# Redesigning a nanobody against a coral MADF domain protein

Our target is a MADF domain-containing protein from the staghorn coral, *Acropora cervicornis*. The site is mostly helical, with hydrophobic side chains and small glycines lying beside several acidic residues.

Here is the target: MNWTEDKDILLLKEMGGQGIFHYKAGSRERGAIWQVIASNLTCHKDLFEVTARGVRDRFMLLSRRYKLKTSRELKGSGTGGEELTEYEILIEDMIVLSEESDKKAE

And here is our starting nanobody: EVQLQASGGGLVQPGGSLRLSCAASGINFYYSDMSWYRQAPGKQREVVATIYLSGRTKYQDSVEGRFTISRDMAKNTVYLQMNSLKPEDTAVYFCNAEVYGVGKKNYWGQGTQVTVSS

This is the structural model for those sequences.
């Protein structure tokens, strides 16, 4: 199974639409929402079969990659004001929501 | 049925302030990015400010530091506080909702006129 940027965008949009981070980390409610996300993506017309664990793990990977990329860019360039792509807007938004939700659960 | 109702426009002198409101129904702000756009006569509609799903904000360079977008989740209303208004801010202001999920959905309110003049 190959993830692409288009599939990553669909994942992030579905996460936003389901409000996944409205529920605390490790909760039964969040686990159920991961299953809904996986089901909706599996049924999407650009179809690829995914599981609840698969979509959760993909988000974790995308999150780590993006944080590492932005940390290096800040240290190396100090660039500000660059136009964000659709993917970058979505992943930043989901990272912020995830971190705020996880802090409240602690 | 989604409805966005923008209000709060008017005539104001340069340096003055206005607060725009956009009351939403049929959508939930937990699942939407909200934006203010403006369109001056003879010009293309342009984004002024966005408040993202997470609450992060972004502003057009020409208004940053003067305008503030905010939202009230309980009232399902988004606001644009406009300070230090200039004649070049004169435009019809529109609110926009982009609802998250598989498939893109955009909704537009009717505009509210802002006129900055002596």
């Amino acid at each position: 199974m190959n993830w692409t940027e288009d599939k990553d965008i669909l994942l992030l949009k579905e996460m936003g639409g389901q409000g996944i981070f409205h529920y605390k980390a490790g909760s039964r409610e969040r686990g159920a929402i991961w299953q809904v996300i996986a089901s909706n993506l599996t049924c999407h017309k650009d179809l690829f079969e995914v599981t609840a664990r698969g979509v959760r793990d993909r988000f974790m990977l995308l999150s780590r990659r993006y944080k590492l990329k932005t940390s290096r860019e800040l240290k190396g360039s100090g660039t500000g004001g660059e136009e964000l792509t659709e993917y970058e807007i979505l992943i930043e938004d989901m990272i912020v929501l995830s971190e705020e939700s996880d802090k409240k659960a602690e | 049925e989604v409805q966005l109702q923008a209000s709060g426009g008017g005539l104001v002198q340069p340096g003055g302030s206005l607060r725009l409101s956009c009351a939403a129904s049929g959508i939930n702000f937990y699942y939407s990015d909200m934006s203010w756009y403006r369109q001056a006569p003879g010009k293309q509609r342009e984004v002024v400010a966005t408040i993202y799903l997470s609450g992060r904000t972004k502003y057009q360079d020409s208004v940053e530091g003067r305008f503030t977008i905010s939202r009230d989740m309980a009232k399902n209303t988004v606001y644009l506080q406009m300070n230090s208004l200039k004649p070049e801010d004169t435009a019809v202001y529109f609110c926009n909702a982009e609802v998250y999920g598989v498939g893109k959905k955009n909704y537009w309110g009717q505009g509210t006129q802002v006129t900055v003049s002596s």

Numbering is sequential along each chain, with no antibody scheme. Every structure and binding outcome here comes from computation, not experiment.

At the start, the binder's CDR1 rests Tyr30 on target His22, and Tyr31 on target Gly17 and Gly19. CDR2 gathers around target Asp93, while CDR3 reaches target Lys13, Glu14 and Leu90. We compare each design with the best so far, which we call the reference.

## Tyr52Lys

The complex with the binder bearing Tyr52Lys is predicted to be about as tight as the starting one. In CDR2, Tyr52 lies against target Ile89, and lysine trades that contact for a salt bridge to target Asp93. Gain and loss may cancel, and we keep tyrosine.

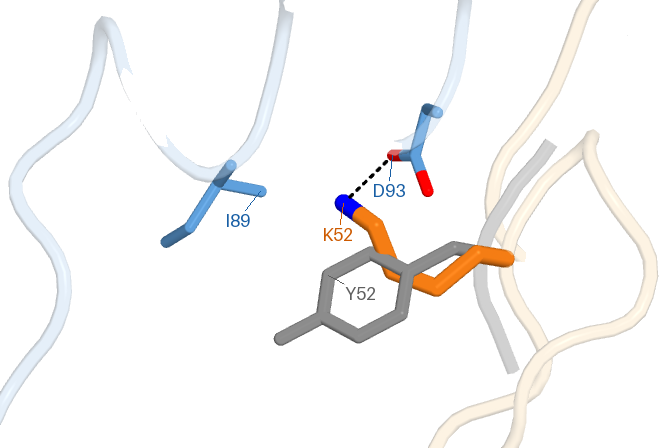
Tyr52Lys, with the old side chain in gray, the new one in orange, and target Ile89 and Asp93 in blue. These views use one predicted model apiece and draw its polar contacts as dashes; the description keeps to bonds found in a majority of the models.

## Tyr52Phe/Ser54Phe

After Tyr52Phe/Ser54Phe, the predicted affinity is far lower. In the reference, binder Ser54 hydrogen-bonds to target Asp93 and fits against Val96 and Leu97. Phenylalanine has no hydroxyl and may crowd that spot, but we have no reliable pose and cannot separate the two changes.

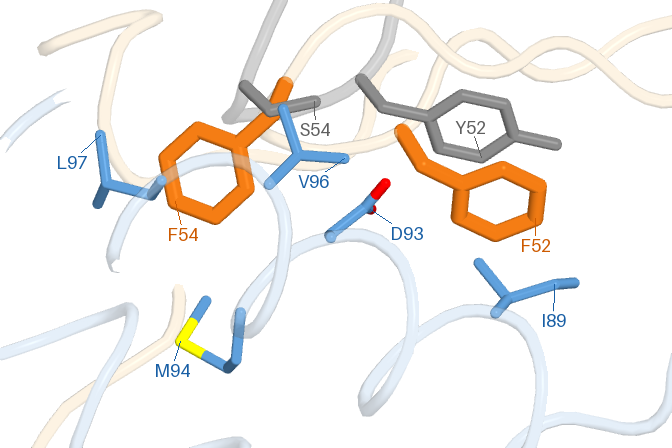
Tyr52Phe/Ser54Phe beside target Ile89, Asp93, Val96 and Leu97.

## Tyr100Ile

Tyr100Ile is a predicted setback. The binder's Tyr100, in CDR3, lies against target Gly16 and Leu90. A branched side chain may fit there less well than a flat ring, although this design's placement is too uncertain to tell.

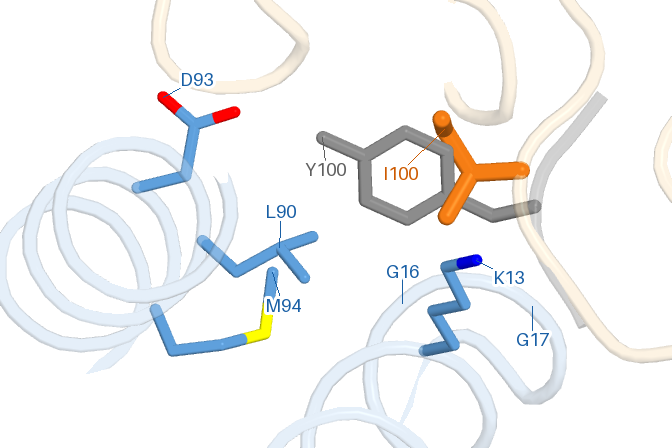
Tyr100Ile among target Lys13, Gly16, Leu90 and Met94.

## Tyr30Val/Arg56Asn

With Tyr30Val/Arg56Asn, the complex is expected to be looser than the reference. The binder gives up the ring touching target His22, and also the CDR2 charge that pairs with target Glu92 and Asp93. Either loss could matter, and no dependable pose emerges.

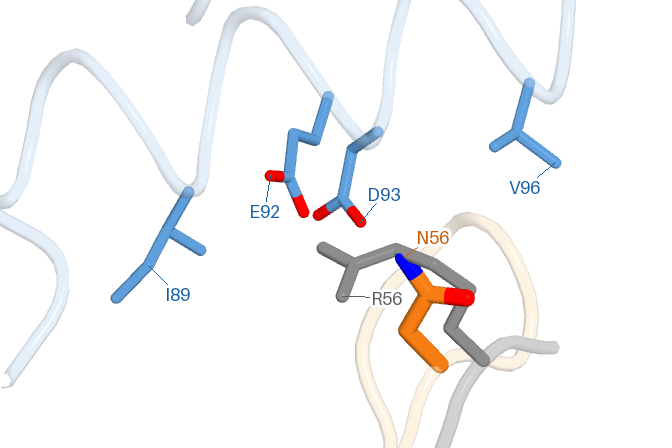
Arg56Asn near target Ile89, Glu92, Asp93 and Val96.

## Asp33Val

After Asp33Val, the computed affinity is higher. The binder's Asp33, in CDR1, puts a negative charge close to target Asp93. Valine makes no lasting target contact, so the benefit probably comes from removing repulsion.

Packing also shifts elsewhere. Binder Arg56 picks up target Leu84, binder Tyr100 exchanges target Gly16 for Lys13, and some contact with target Gly17 and Glu14 is lost. This design becomes the reference.

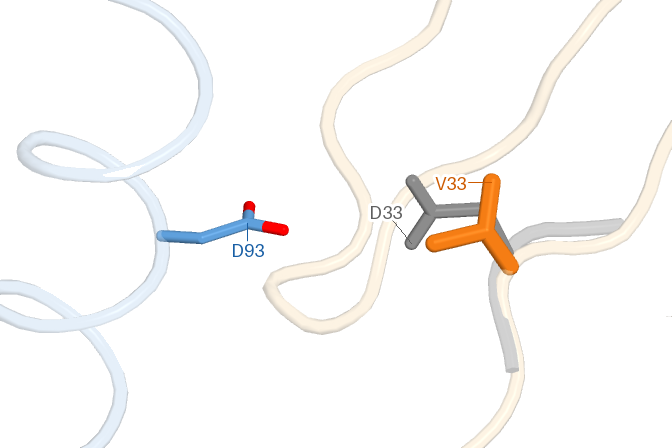
Asp33Val and target Asp93.

## Ser54Asn/Tyr100Ser

Ser54Asn/Tyr100Ser is modelled as a large setback. Asparagine lengthens the small binder side chain that hydrogen-bonds to target Asp93, while serine removes the ring lying on target Lys13 and Leu90. Both CDR2 and CDR3 may suffer, but the new contacts cannot be established.

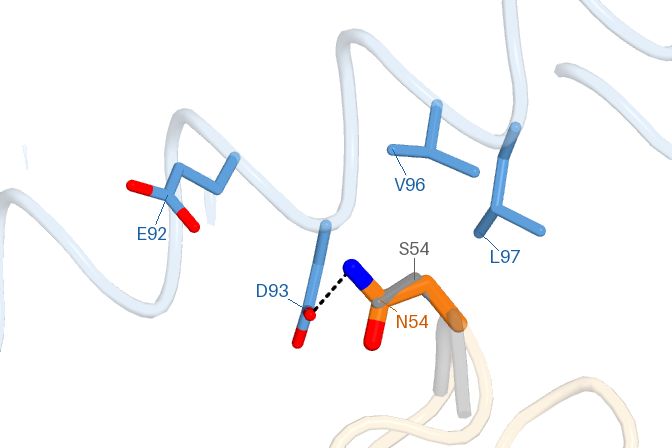
Ser54Asn beside target Glu92, Asp93, Val96 and Leu97.

## Leu53Pro

The complex bearing Leu53Pro is predicted to be about as tight as the reference. In CDR2, Leu53 touches target Gly16 and Leu97, and its backbone hydrogen-bonds to Asp93. Proline, which has no backbone NH, simply rests against that aspartate.

The pose shifts, and binder Tyr31 gains contacts with target Gly16, Phe21 and Met94, perhaps offsetting losses here and at binder Tyr30, Tyr100 and Val102. We keep leucine.

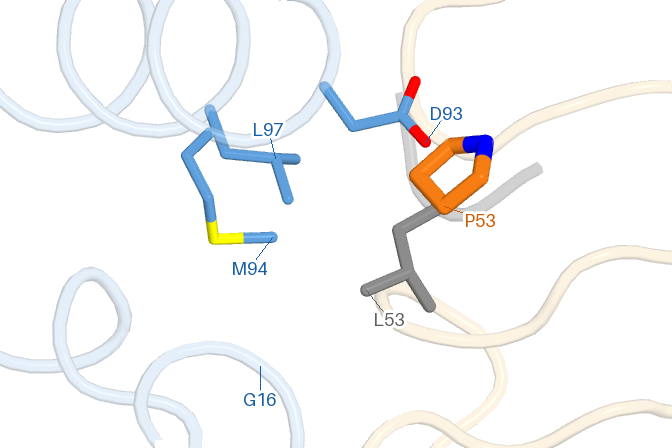
Leu53Pro with target Gly16, Asp93, Met94 and Leu97.

## Leu53Arg/Ser54Gly

After Leu53Arg/Ser54Gly, the modelled affinity is lower. Both binder positions keep their backbone hydrogen bonds to target Asp93, and arginine adds a salt bridge to it. However, leucine's packing is gone, along with serine's packing and side-chain hydrogen bond. The new charge pair apparently cannot replace that close fit.

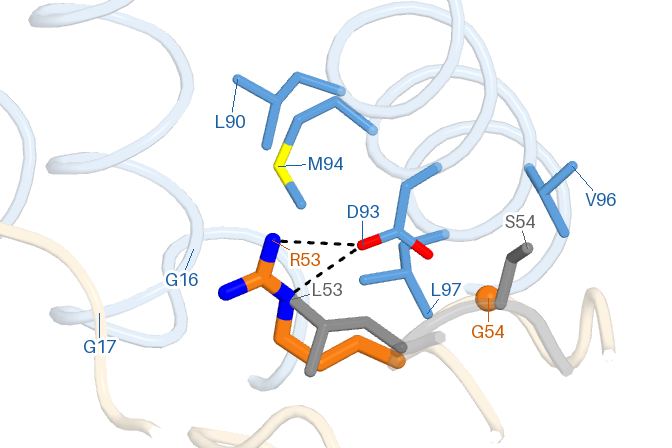
Leu53Arg/Ser54Gly among target Gly16, Asp93, Val96 and Leu97.

## Tyr52Asp

Tyr52Asp is expected to be a major setback. It removes the binder's ring from target Ile89 and introduces a negative charge near target Asp93. We have no trustworthy pose, but since lysine is tolerated here in the starting design, repulsion seems a likelier cause than loss of the ring alone.

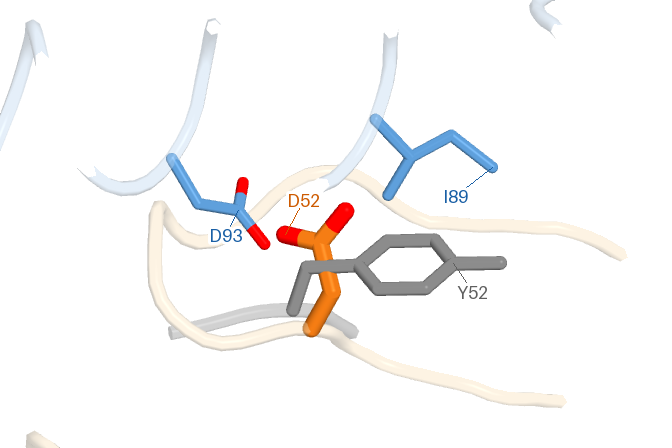
Tyr52Asp near target Ile89 and Asp93.

## Leu53Tyr

With Leu53Tyr, the predicted complex is looser than the reference. Tyrosine keeps the contact with target Gly16 and the backbone bond to Asp93, exchanges Leu97 for Leu90 and Met94, and hydrogen-bonds to the backbone of Lys13.

Now look at the rest of the binder. Its Tyr100 loses target Leu90, its Lys58 loses a salt bridge to target Glu83, and its Val102 loses a backbone hydrogen bond to target Glu14. The larger ring seems to gain its contacts at their expense.

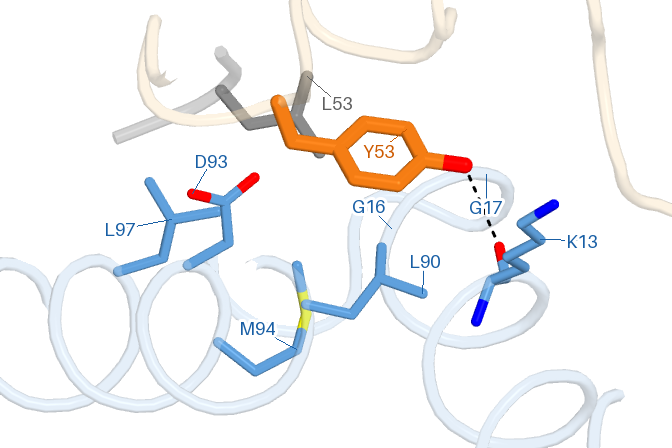
Leu53Tyr among target Lys13, Gly16, Leu90, Asp93 and Met94.

## Arg56Trp/Lys58Met

After Arg56Trp/Lys58Met, the computed affinity is much lower. In the reference, these CDR2 residues form salt bridges with target Glu92 and Glu83, respectively. Neutral replacements plausibly forfeit that attraction, though the binder cannot be placed with confidence and neither change is tested alone.

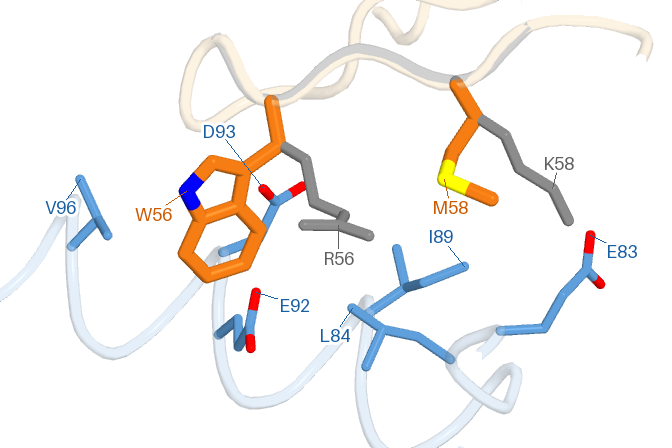
Arg56Trp/Lys58Met laid onto the reference pose, near target Glu83, Leu84, Glu92 and Asp93.

## Tyr100Gln

Tyr100Gln is predicted to be a wash. Glutamine touches target Gly16 in place of tyrosine's contacts with Lys13 and Leu90. Binder Val102 regains packing against target Glu14, while binder Arg56 loses target Leu84. So a ring is not essential in this reference, and flexible glutamine may fit where isoleucine struggles. We keep tyrosine.

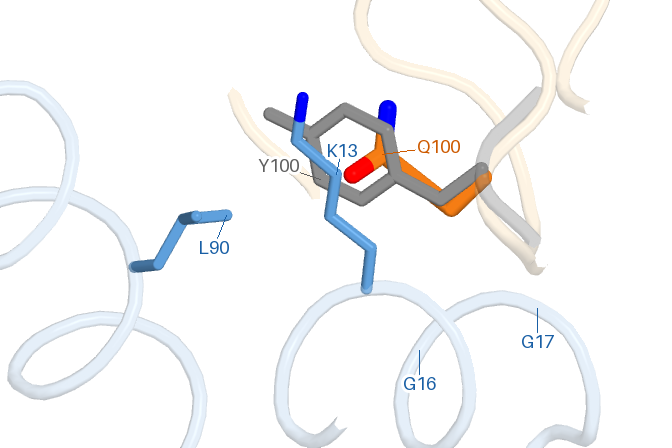
Tyr100Gln with target Lys13, Gly16, Gly17 and Leu90.

## Tyr30Ala/Leu53Asp

The complex bearing Tyr30Ala/Leu53Asp is expected to be far looser than the reference. Alanine removes the binder's ring from target Phe21 and His22, and aspartate puts an acid where leucine sits beside target Asp93. Lost packing and repulsion are both plausible, with no reliable pose to distinguish them.

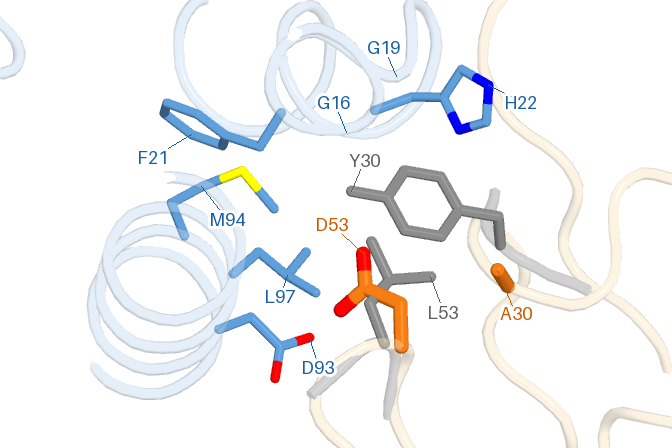
Tyr30Ala/Leu53Asp laid onto the reference pose, with target Phe21, His22, Asp93 and Leu97.

## Tyr30Arg

After Tyr30Arg, the predicted affinity is far higher. Binder Tyr30 lies against target Phe21 and His22, hydrogen-bonding to the Phe21 backbone. Arginine instead reaches target Leu97 and forms a salt bridge with target Glu100.

Meanwhile, binder Tyr31 gains contact with target Gly16 and hydrogen bonds to the backbone of Phe21 and His22. CDR1 thus appears to add a charge pair while still holding its old patch. This is our new reference, carrying Tyr30Arg/Asp33Val.

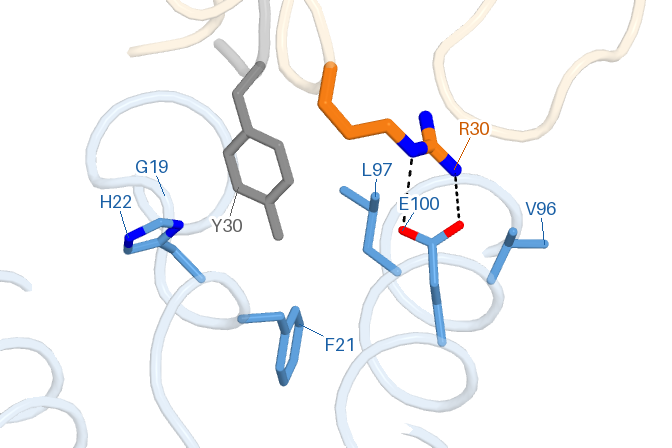
Tyr30Arg with target Phe21, His22, Leu97 and Glu100.

## Tyr52Lys/Tyr100Val

Tyr52Lys/Tyr100Val is computed to be a large setback. In this reference, binder Tyr100 touches target Lys13, Gly16, Leu90, Asp93 and Met94, and hydrogen-bonds to Asp93. Valine retains only Gly16 and adds a backbone hydrogen bond with target Gly17.

Binder Lys52 rests on target Ile89, this time without a salt bridge, and binder Tyr31 loses its bond to target His22. The lost CDR3 packing is a tempting explanation, but lysine could contribute too.

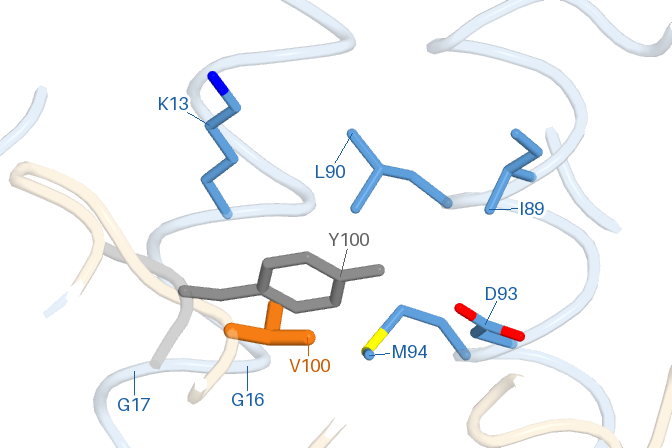
Tyr100Val among target Lys13, Gly16, Gly17, Leu90, Asp93 and Met94.

## Ser32Leu/Val102Ile

With Ser32Leu/Val102Ile, the modelled complex is tighter than the reference. Binder position 32, in CDR1, has no persistent target contact before or after. In CDR3, isoleucine touches target Glu14 and His44, just as valine does. These contacts do not explain the gain, and neither change can take sole credit. We carry both forward.

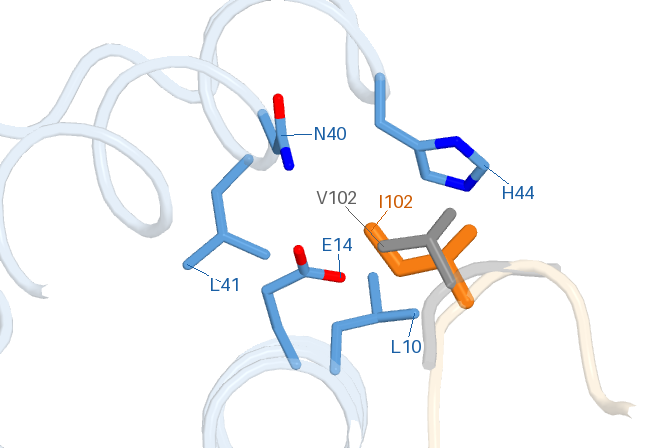
Val102Ile near target Leu10, Glu14, Leu41 and His44.

## Tyr30Arg/Ser32Leu/Asp33Val/Val102Ile

Our best design combines these four changes. It is predicted to bind far better than the starting nanobody, with a confidently modelled interface.

Here is its sequence: EVQLQASGGGLVQPGGSLRLSCAASGINFRYLVMSWYRQAPGKQREVVATIYLSGRTKYQDSVEGRFTISRDMAKNTVYLQMNSLKPEDTAVYFCNAEVYGIGKKNYWGQGTQVTVSS

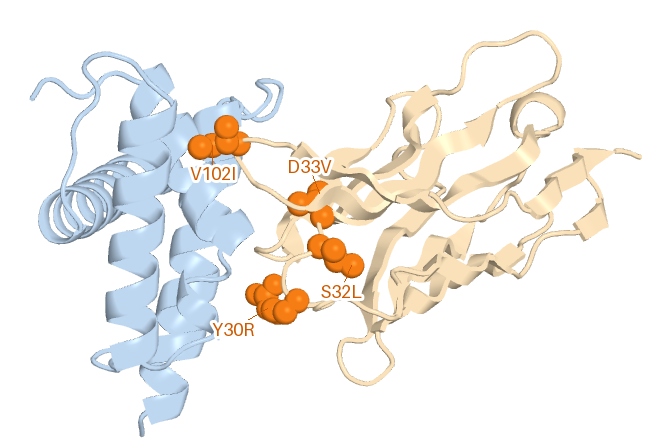
The final complex, with the target in pale blue, the binder in pale orange, and the side chains that differ from the start as orange spheres.

So what does this target want? The predictions favor positive charges facing its acids: binder Arg30 at target Glu100, Arg56 at target Glu92, and Lys58 at target Glu83. They also favor neutral valine at binder position 33.

Around target Asp93, they favor a close fit, with a small hydrogen-bonding serine at binder position 54 and a modest nonpolar residue at 53. Binder Tyr31 and Tyr100 supply packing and hydrogen bonds, although glutamine is tolerated at 100 in an earlier reference. Binder Gly101 pairs backbone to backbone with target Lys13, and the binder's hydrophobic Leu32 and Ile102 are favored as a pair.

For the binder, the predictions argue against acids near target Asp93, tyrosine at 53, and short branched side chains at 100. On evidence from paired changes only, they also discourage replacing Ser54 or removing the positive charges from CDR2.